# A minibinder against an FMN-binding domain-containing protein

The starting design is a 65-residue minibinder that lays two helices against its target, an FMN-binding domain-containing protein. Every structure and every statement about binding here comes from computational prediction, not measurement.

Target sequence: MKKMLFILTFLINVLSFSALKNGIYSVEKKYDGNWSSFVKLTIKDGKIIGAQYDRRNQNGELFSMSQSSFRDVSLEISRNLVNTQNVNSVTGKDAKALSEFKELSNFLINKANNGEVGEFKM

Starting binder sequence: QEEKSEEAKQLREQIEFKQEQYQVVKQMLSGDGQNSEKDQKLYKKEAKELQQRIVFLIALLKKLQ

A model of the two together, with the target as the first chain:
């Protein structure tokens, strides 16, 4: 009985780990004024191989296209995620941007764990 | 002078990062027929957006030089 429960628990964990479905996952959340923040994660073979953090206005213009300091912050944290593969291990110089990035990225990791590929709104 | 050099370095790193993501998305698009129509549309959209951002970043880099 106990060995059967241990094996089943192990199999559940393995299945949960392998549930990261390949795809591009994105989420958008209102930020301030006419801007929304978003994160896109590209997941392939169980790994985060691409990440983008940015803000867009109602015309679809990206904040990083006009704000070089934000562009640098976005690169810093998104590359850190790809390098570490762990949202909670990501670091960055802009605490507010980092916190927002982690919130949105954790939302997407939860979707990926459930095999829900797509574009979401929070 | 050093500020421009650092800004150019950051732009080159951003270009490289997006080029890497572009290559991965292209690989996902050219998968062995396991993609749904929905997935193919998302990959095509992402590849187009990555190309547009790469072109923009290259233009910014050229203005510094």
């Amino acid at each position: 009985m106990k060995k059967m429960l241990f094996i089943l628990t192990f199999l559940i964990n393995v299945l949960s780990f392998s549930a990261l479905k390949n795809g591009i996952y994105s989420v958008e959340k209102k930020y301030d004024g006419n801007w929304s923040s978003f994160v896109k994660l590209t997941i392939k073979d169980g790994k985060i191989i691409g990440a983008q953090y940015d803000r867009r206005n109602q015309n679809g213009e990206l904040f990083s296209m006009s704000q070089s300091s934000f562009r640098d912050v976005s690169l810093e944290i998104s590359r850190n995620l790809v390098n570490t593969q762990n949202v909670n291990s990501v670091t960055g110089k802009d605490a507010k941007a980092l916190s927002e990035f982690k919130e949105l990225s954790n939302f997407l990791i939860n979707k990926a764990n459930n095999g829900e590929v797509g574009e979401f709104k929070m | 002078q050093e500020e421009k050099s650092e800004e150019a370095k950051q732009l080159r790193e951003q270009i490289e990062f997006k080029q890497e993501q572009y290559q991965v998305v292209k690989q996902m698009l050219s998968g062995d027929g396991q993609n749904s129509e929905k997935d193919q549309k998302l990959y095509k959209k992402e590849a187009k957006e990555l190309q547009q951002r790469i072109v923009f970043l290259i233009a910014l880099l050229k203005k510094l030089q």

The binder's first helix runs along a target helix, with Gln10 and Gln14 beside the target's Asp72, and Phe17 lying across its Leu75, Ser78, Arg79 and Val82. Further along, binder Gln21, Val24 and Met28 rest on the target's strands. From the second helix, Tyr43 sits against target Gly23 and Ile24, Glu46 and Glu49 pair with target Lys40, and Phe56 meets target Met65. Each variant is made from the current lead, initially this design, and compared with it.

1. Together, p.Gln10Lys and p.Lys18Val seem to enhance predicted affinity. Gln10 only rests against the target's Asp72, whereas lysine keeps that contact and adds a salt bridge. Position 18 is peripheral either way: lysine grazes target Gln52, and valine grazes target Leu75. Across on the second helix, binder Arg53 gains a salt bridge to target Asp54. The new charge pairs are a plausible explanation, but neither swap is tested alone. Both are carried forward in the new lead.

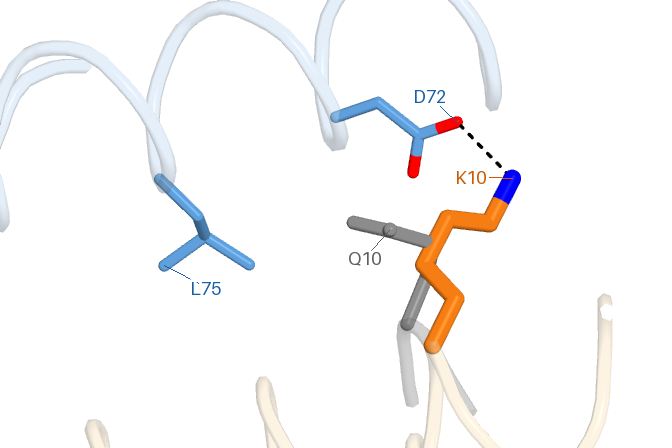
The p.Gln10Lys swap near target Asp72 and Leu75, with the old side chain in gray, the new one in orange and target residues in blue. Dashes in these pictures mark polar contacts in a single prediction; the description keeps to bonds found in a majority of the models.

2. Taken as a pair, p.Lys10Asp and p.Val24Ala appear to disfavor binding in the prediction. Aspartate replaces the salt bridge to target Asp72 with a close approach of like charges. Alanine still touches target Ile49, though with less nonpolar surface than valine, and binder Arg53 loses its hydrogen bond to target Ser64. Repulsion is the likelier culprit, but the smaller side chain may contribute. Neither swap is kept.

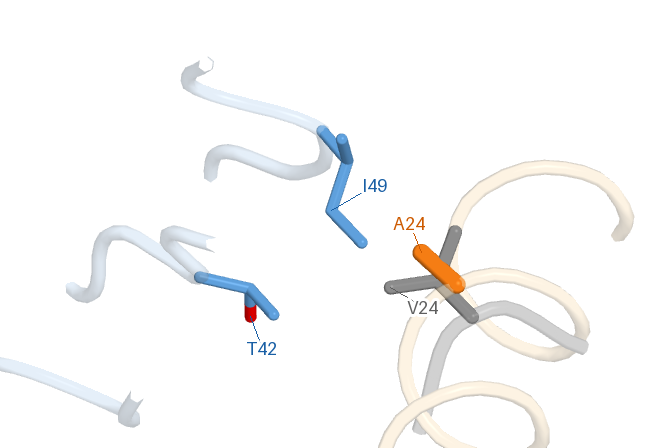
The p.Val24Ala swap beside target Thr42 and Ile49.

3. Versus the current lead, p.Arg53Gln is predicted to bind worse. The arginine lies against target Gln52 and Asp54, pairing with the aspartate and hydrogen bonding to target Ser64. Glutamine instead hydrogen bonds to Gln52 and leans on target Leu62 and Met65. Contacts shift elsewhere too, including a salt bridge gained between binder Lys45 and target Glu119, without making up the difference. I infer that a shorter, neutral side chain cannot replace the charge pair with Asp54. Arginine stays.

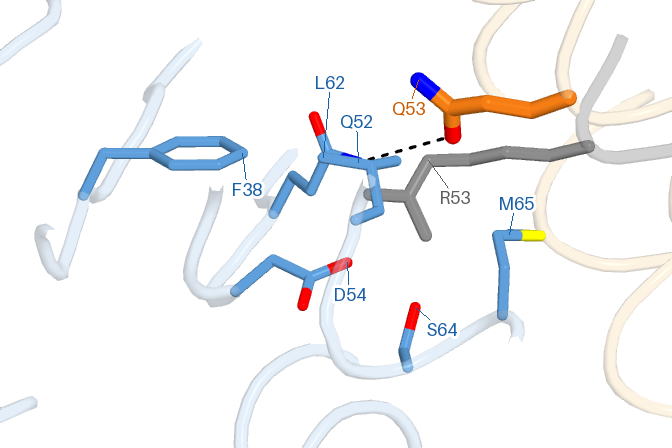
The p.Arg53Gln swap among target Phe38, Gln52, Asp54, Leu62, Ser64 and Met65.

4. Introducing p.Val24Pro in the binder is expected to leave affinity for the target about the same. Proline sits on target Ile49 as valine does. The binder's Val25 and Leu42 settle against target Ile24 and Glu119, respectively, while its Arg53 lets go of target Ser64. Proline usually strains a helix, so the tolerance is a little surprising; perhaps a compact nonpolar side chain is all this spot needs. The lead keeps valine.

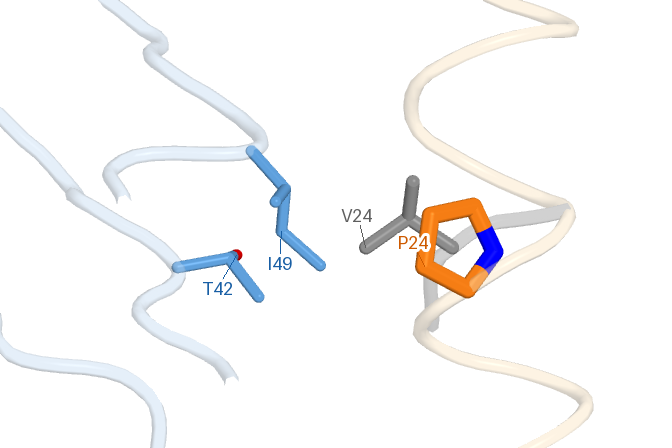
The p.Val24Pro swap beside target Thr42 and Ile49.

5. The swap p.Phe17Leu seems to diminish predicted affinity sharply. The phenylalanine ring spans Leu75, Ser78, Arg79 and Val82 on the target helix, and leucine retains only Arg79. Binder Arg53, on the other helix, also loses its bonds to target Asp54 and Ser64. This suggests that the broad ring both covers its own patch and helps seat the whole binder. The swap is dropped.

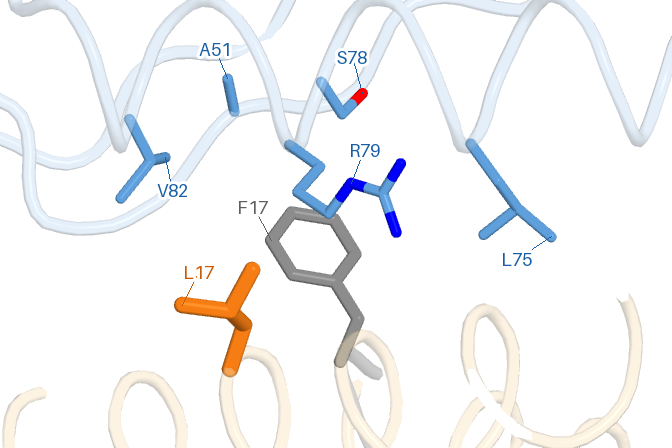
The p.Phe17Leu swap facing target Ala51, Leu75, Ser78, Arg79 and Val82.

6. Taken on its own, p.Phe17Met appears to disfavor modelled binding. Methionine reaches target Leu75 and Arg79 but gives up Ser78 and Val82. Binder Gln14 gains a hydrogen bond to target Arg71, yet Gln21 leaves target Gly50 and Arg53 again loses its polar partners. The penalty is smaller than with leucine, perhaps because a longer, flexible chain covers more of the ring's footprint. Phenylalanine stays.

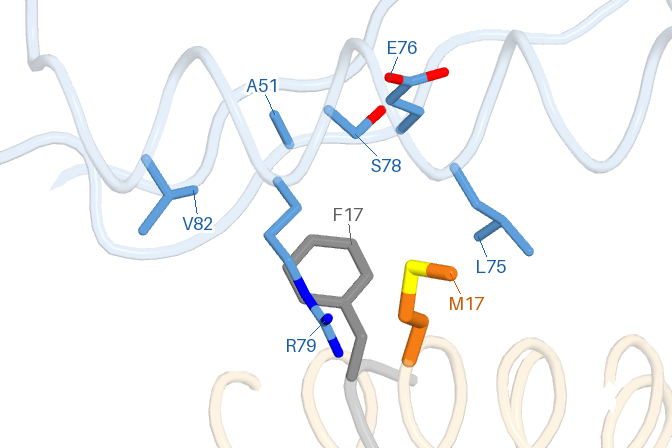
The p.Phe17Met swap facing target Ala51, Leu75, Glu76, Ser78, Arg79 and Val82.

7. Against the current lead, the variant with p.Tyr43Asp and p.Leu57Glu is predicted to bind far worse. Aspartate still touches target Ile24, but offers a small charged group where there was an aromatic ring. Leu57 only brushes target Arg71, while glutamate there lies against target Met65. The binder also loses Gln14's hydrogen bond to target Asp72 and Phe56's contact with Arg71. Both swaps put a carboxylate against nonpolar surface, which probably costs hydration with little in return. The blame cannot be divided, and both are discarded.

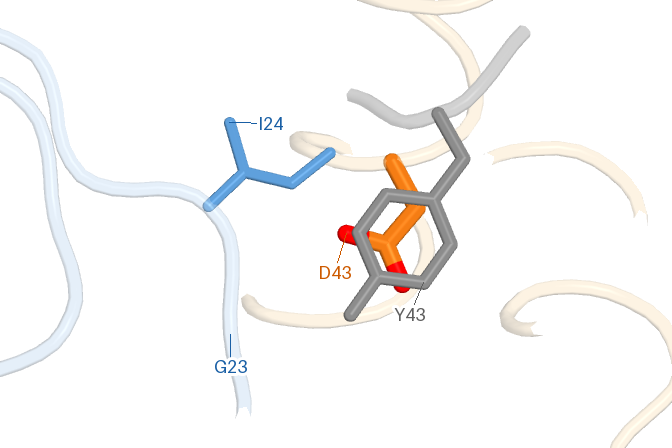
The p.Tyr43Asp swap next to target Gly23 and Ile24.

8. Placing p.Glu46Lys in the binder is expected to lower affinity for the target. Glutamate forms a salt bridge with target Lys40. Lysine keeps the neighboring contact with target Ile24 and finds a hydrogen bond to target Gln52, but the bridge is gone, as are binder Arg53's bonds to target Asp54 and Ser64. A positive charge probably fits poorly near Lys40, and the disturbance at Arg53 may add to the cost. Glutamate is retained.

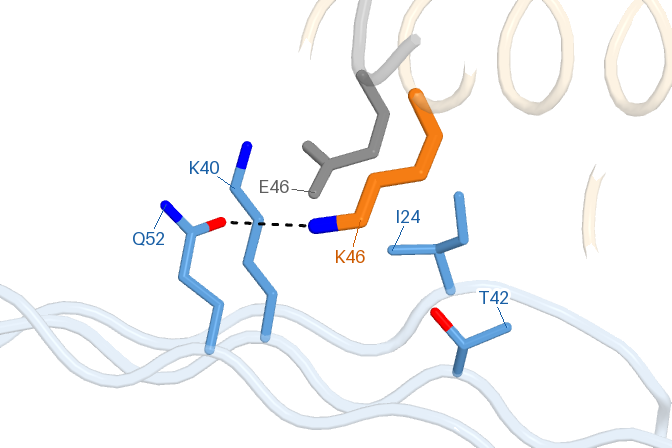
The p.Glu46Lys swap among target Ile24, Lys40, Thr42 and Gln52.

9. Combining p.Phe17Leu with p.Arg53His seems to diminish predicted affinity greatly. This time leucine holds only Leu75 of the target helix. Histidine, shorter than arginine and mostly uncharged, rests on target Met65 and makes none of the contacts with Gln52, Asp54 or Ser64. Since the leucine swap alone already carries a large penalty, this variant says little about histidine's own share. The lead is unchanged.

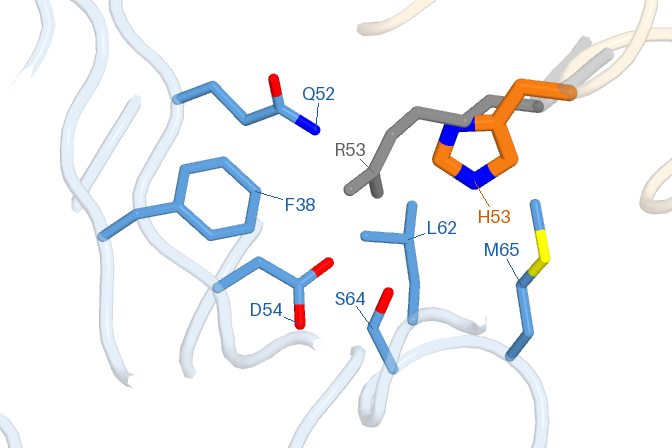
The p.Arg53His swap among target Phe38, Gln52, Asp54, Leu62, Ser64 and Met65.

10. By itself, p.Leu42Phe appears to favor binding in the prediction. Leucine scarcely reaches target Ile24 and Glu119, while the larger ring lies against both. Around it, binder Tyr43 gains a hydrogen bond to the backbone of Ile24, Val25 closes on the same residue, and Gln27 meets target Lys44. Some contacts lapse, including binder Phe17 with target Val82 and Arg53 with target Ser64, so these look dispensable. The ring probably fills a gap and snugs this end of the binder against the strands. This variant becomes the current lead.

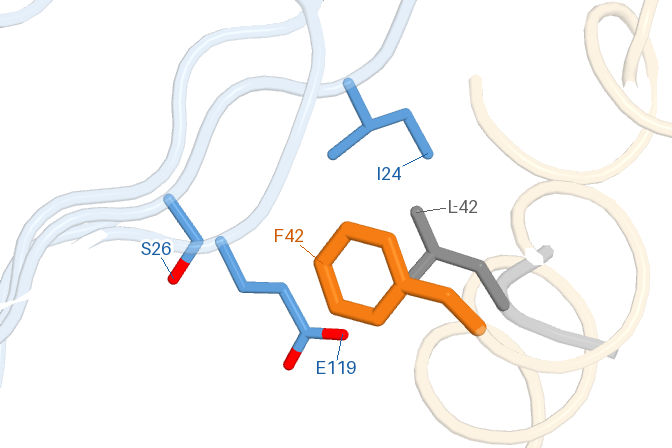
The p.Leu42Phe swap near target Ile24, Ser26 and Glu119.

11. Versus the current lead, p.Phe42Tyr with p.Glu46Thr is predicted to bind about equally well. Tyrosine preserves the ring's contacts, extends to target Ser26 and Lys40, and hydrogen bonds to the serine. Threonine exchanges glutamate's salt bridge with Lys40 for a hydrogen bond, and binder Gln27 slips off target Lys44. A gain may offset a loss, or both swaps may be neutral. Either way, the bridge from position 46 is not indispensable in this setting. Neither swap is adopted.

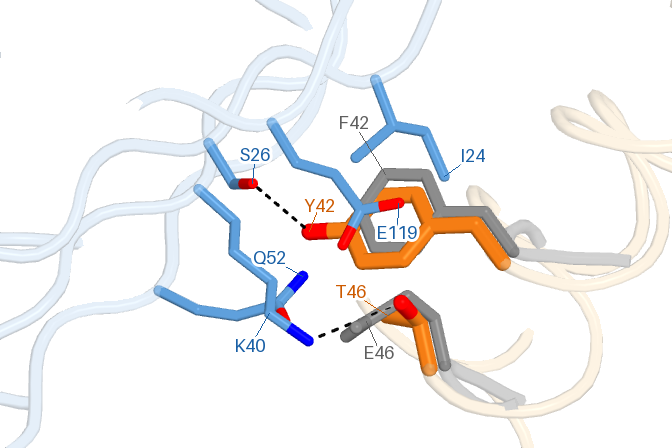
The p.Phe42Tyr and p.Glu46Thr swaps among target Ile24, Ser26, Lys40, Gln52 and Glu119.

12. With p.Gln27Glu in the binder, affinity for the target is expected to stay essentially intact. Glutamine already lies against target Lys44, and glutamate adds a salt bridge to that contact. The extra interaction brings no clear benefit, possibly because water competes well for these charges. Glutamine remains.

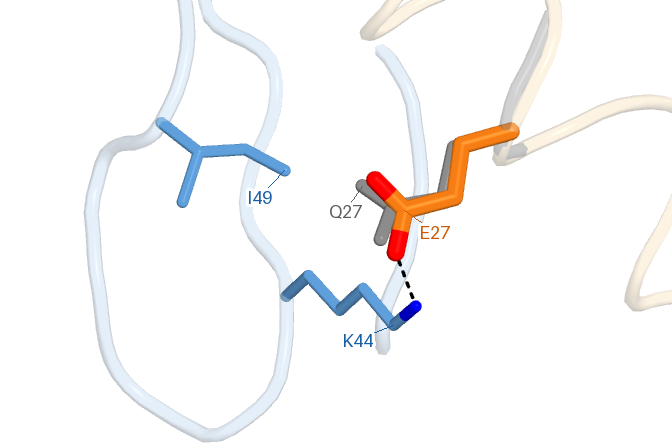
The p.Gln27Glu swap near target Lys44 and Ile49.

13. The swap p.Gln21Thr seems to leave predicted affinity much as it is. Both side chains sit on target Gly50, but only glutamine hydrogen bonds to the backbone of target Ala51. Elsewhere, binder Glu13 pairs with target Arg79 and Phe17 regains target Val82, while binder Glu7 comes close to the like-charged target Asp72 and some packing is lost. These shifts may cancel, or the hydrogen bond may be worth little. The lead keeps glutamine.

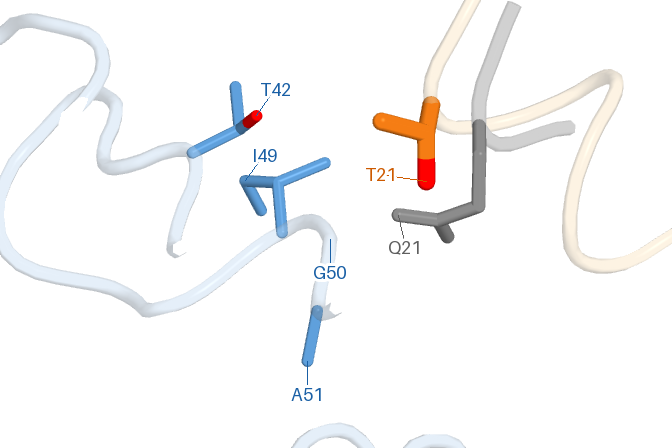
The p.Gln21Thr swap near target Thr42, Ile49, Gly50 and Ala51.

14. Taken alone, p.Lys26Ser appears to be binding-neutral in the model. Neither lysine nor serine makes a lasting contact with the target from this position on the first helix, which fits the lack of effect. The swap is not taken up.

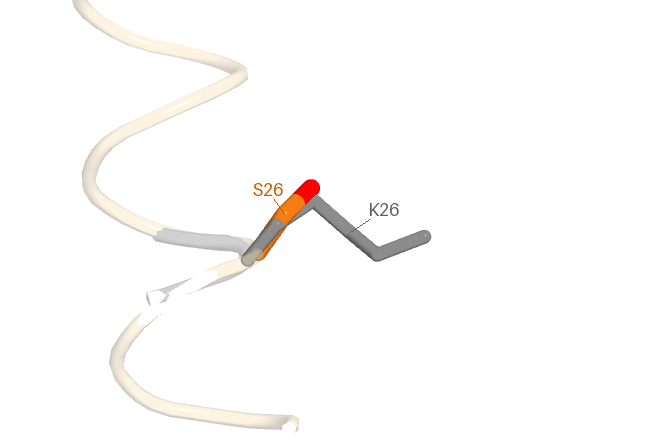
The p.Lys26Ser swap, with no target residue close enough to be drawn.

15. Compared with the current lead, p.Glu13Leu is predicted to bind about as well. Glu13 pairs with target Arg79 in the starting design, but in this lead it only skims that residue, and leucine does the same. There is apparently little to lose by removing the charge and little for leucine to bury. Glutamate stays.

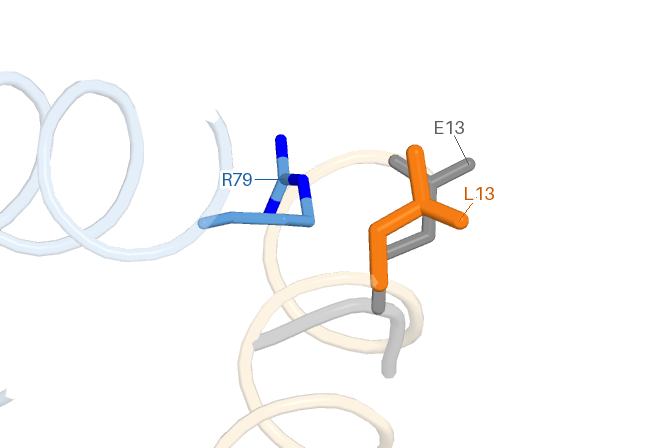
The p.Glu13Leu swap beside target Arg79.

16. Making p.Ile58Lys in the binder is expected to leave affinity for the target largely unchanged. Neither residue has a persistent contact with the target from this part of the second helix, so even exchanging a nonpolar side chain for a charged one seems to go unnoticed. The lead keeps isoleucine.

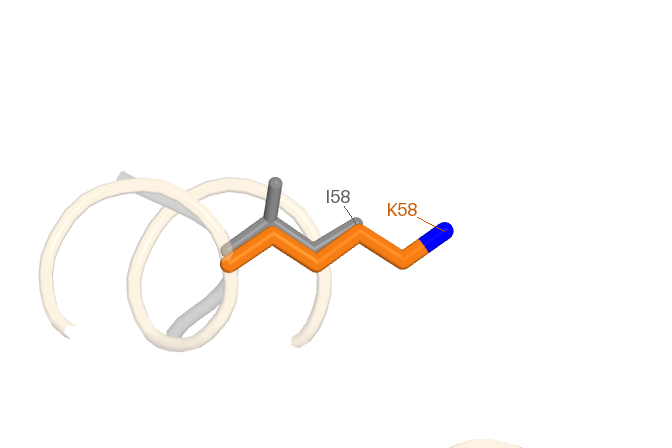
The p.Ile58Lys swap, with no target residue close enough to be drawn.

The best design overall is variant 10, carrying p.Gln10Lys, p.Lys18Val and p.Leu42Phe. It is predicted to bind better than the starting design, and its interface is modelled with confidence.

Final binder sequence: QEEKSEEAKKLREQIEFVQEQYQVVKQMLSGDGQNSEKDQKFYKKEAKELQQRIVFLIALLKKLQ

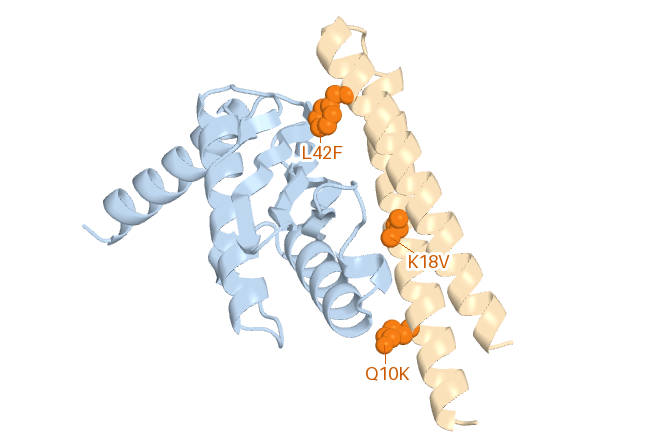
The whole final complex, with the target in pale blue, the binder in pale orange and the side chains that differ from the start as orange spheres.

For this target, the predictions favor aromatic rings at both ends of a shared surface. Binder position 17 does best with phenylalanine across the target's Leu75, Ser78 and Arg79. Position 42 favors a ring against target Ile24 and Glu119, with phenylalanine the supported choice and tyrosine plausible. Tyr43 beside it is worth keeping, though it is only changed as part of a pair. Binder Val24, Met28 and Phe56 supply further nonpolar contact, the last two untested.

The predictions also favor matching the target's charges: arginine at binder position 53 for Asp54, probably lysine at 10 for Asp72, and glutamate, or perhaps a neutral hydrogen-bonding residue, at 46 for Lys40. They argue against leucine or methionine at 17, glutamine at 53, like charges facing Asp72 or Lys40, and acids placed together at 43 and 57. Positions 13, 21, 26, 27 and 58 tolerate the swaps tried, and an added salt bridge or hydrogen bond does not by itself guarantee better predicted binding.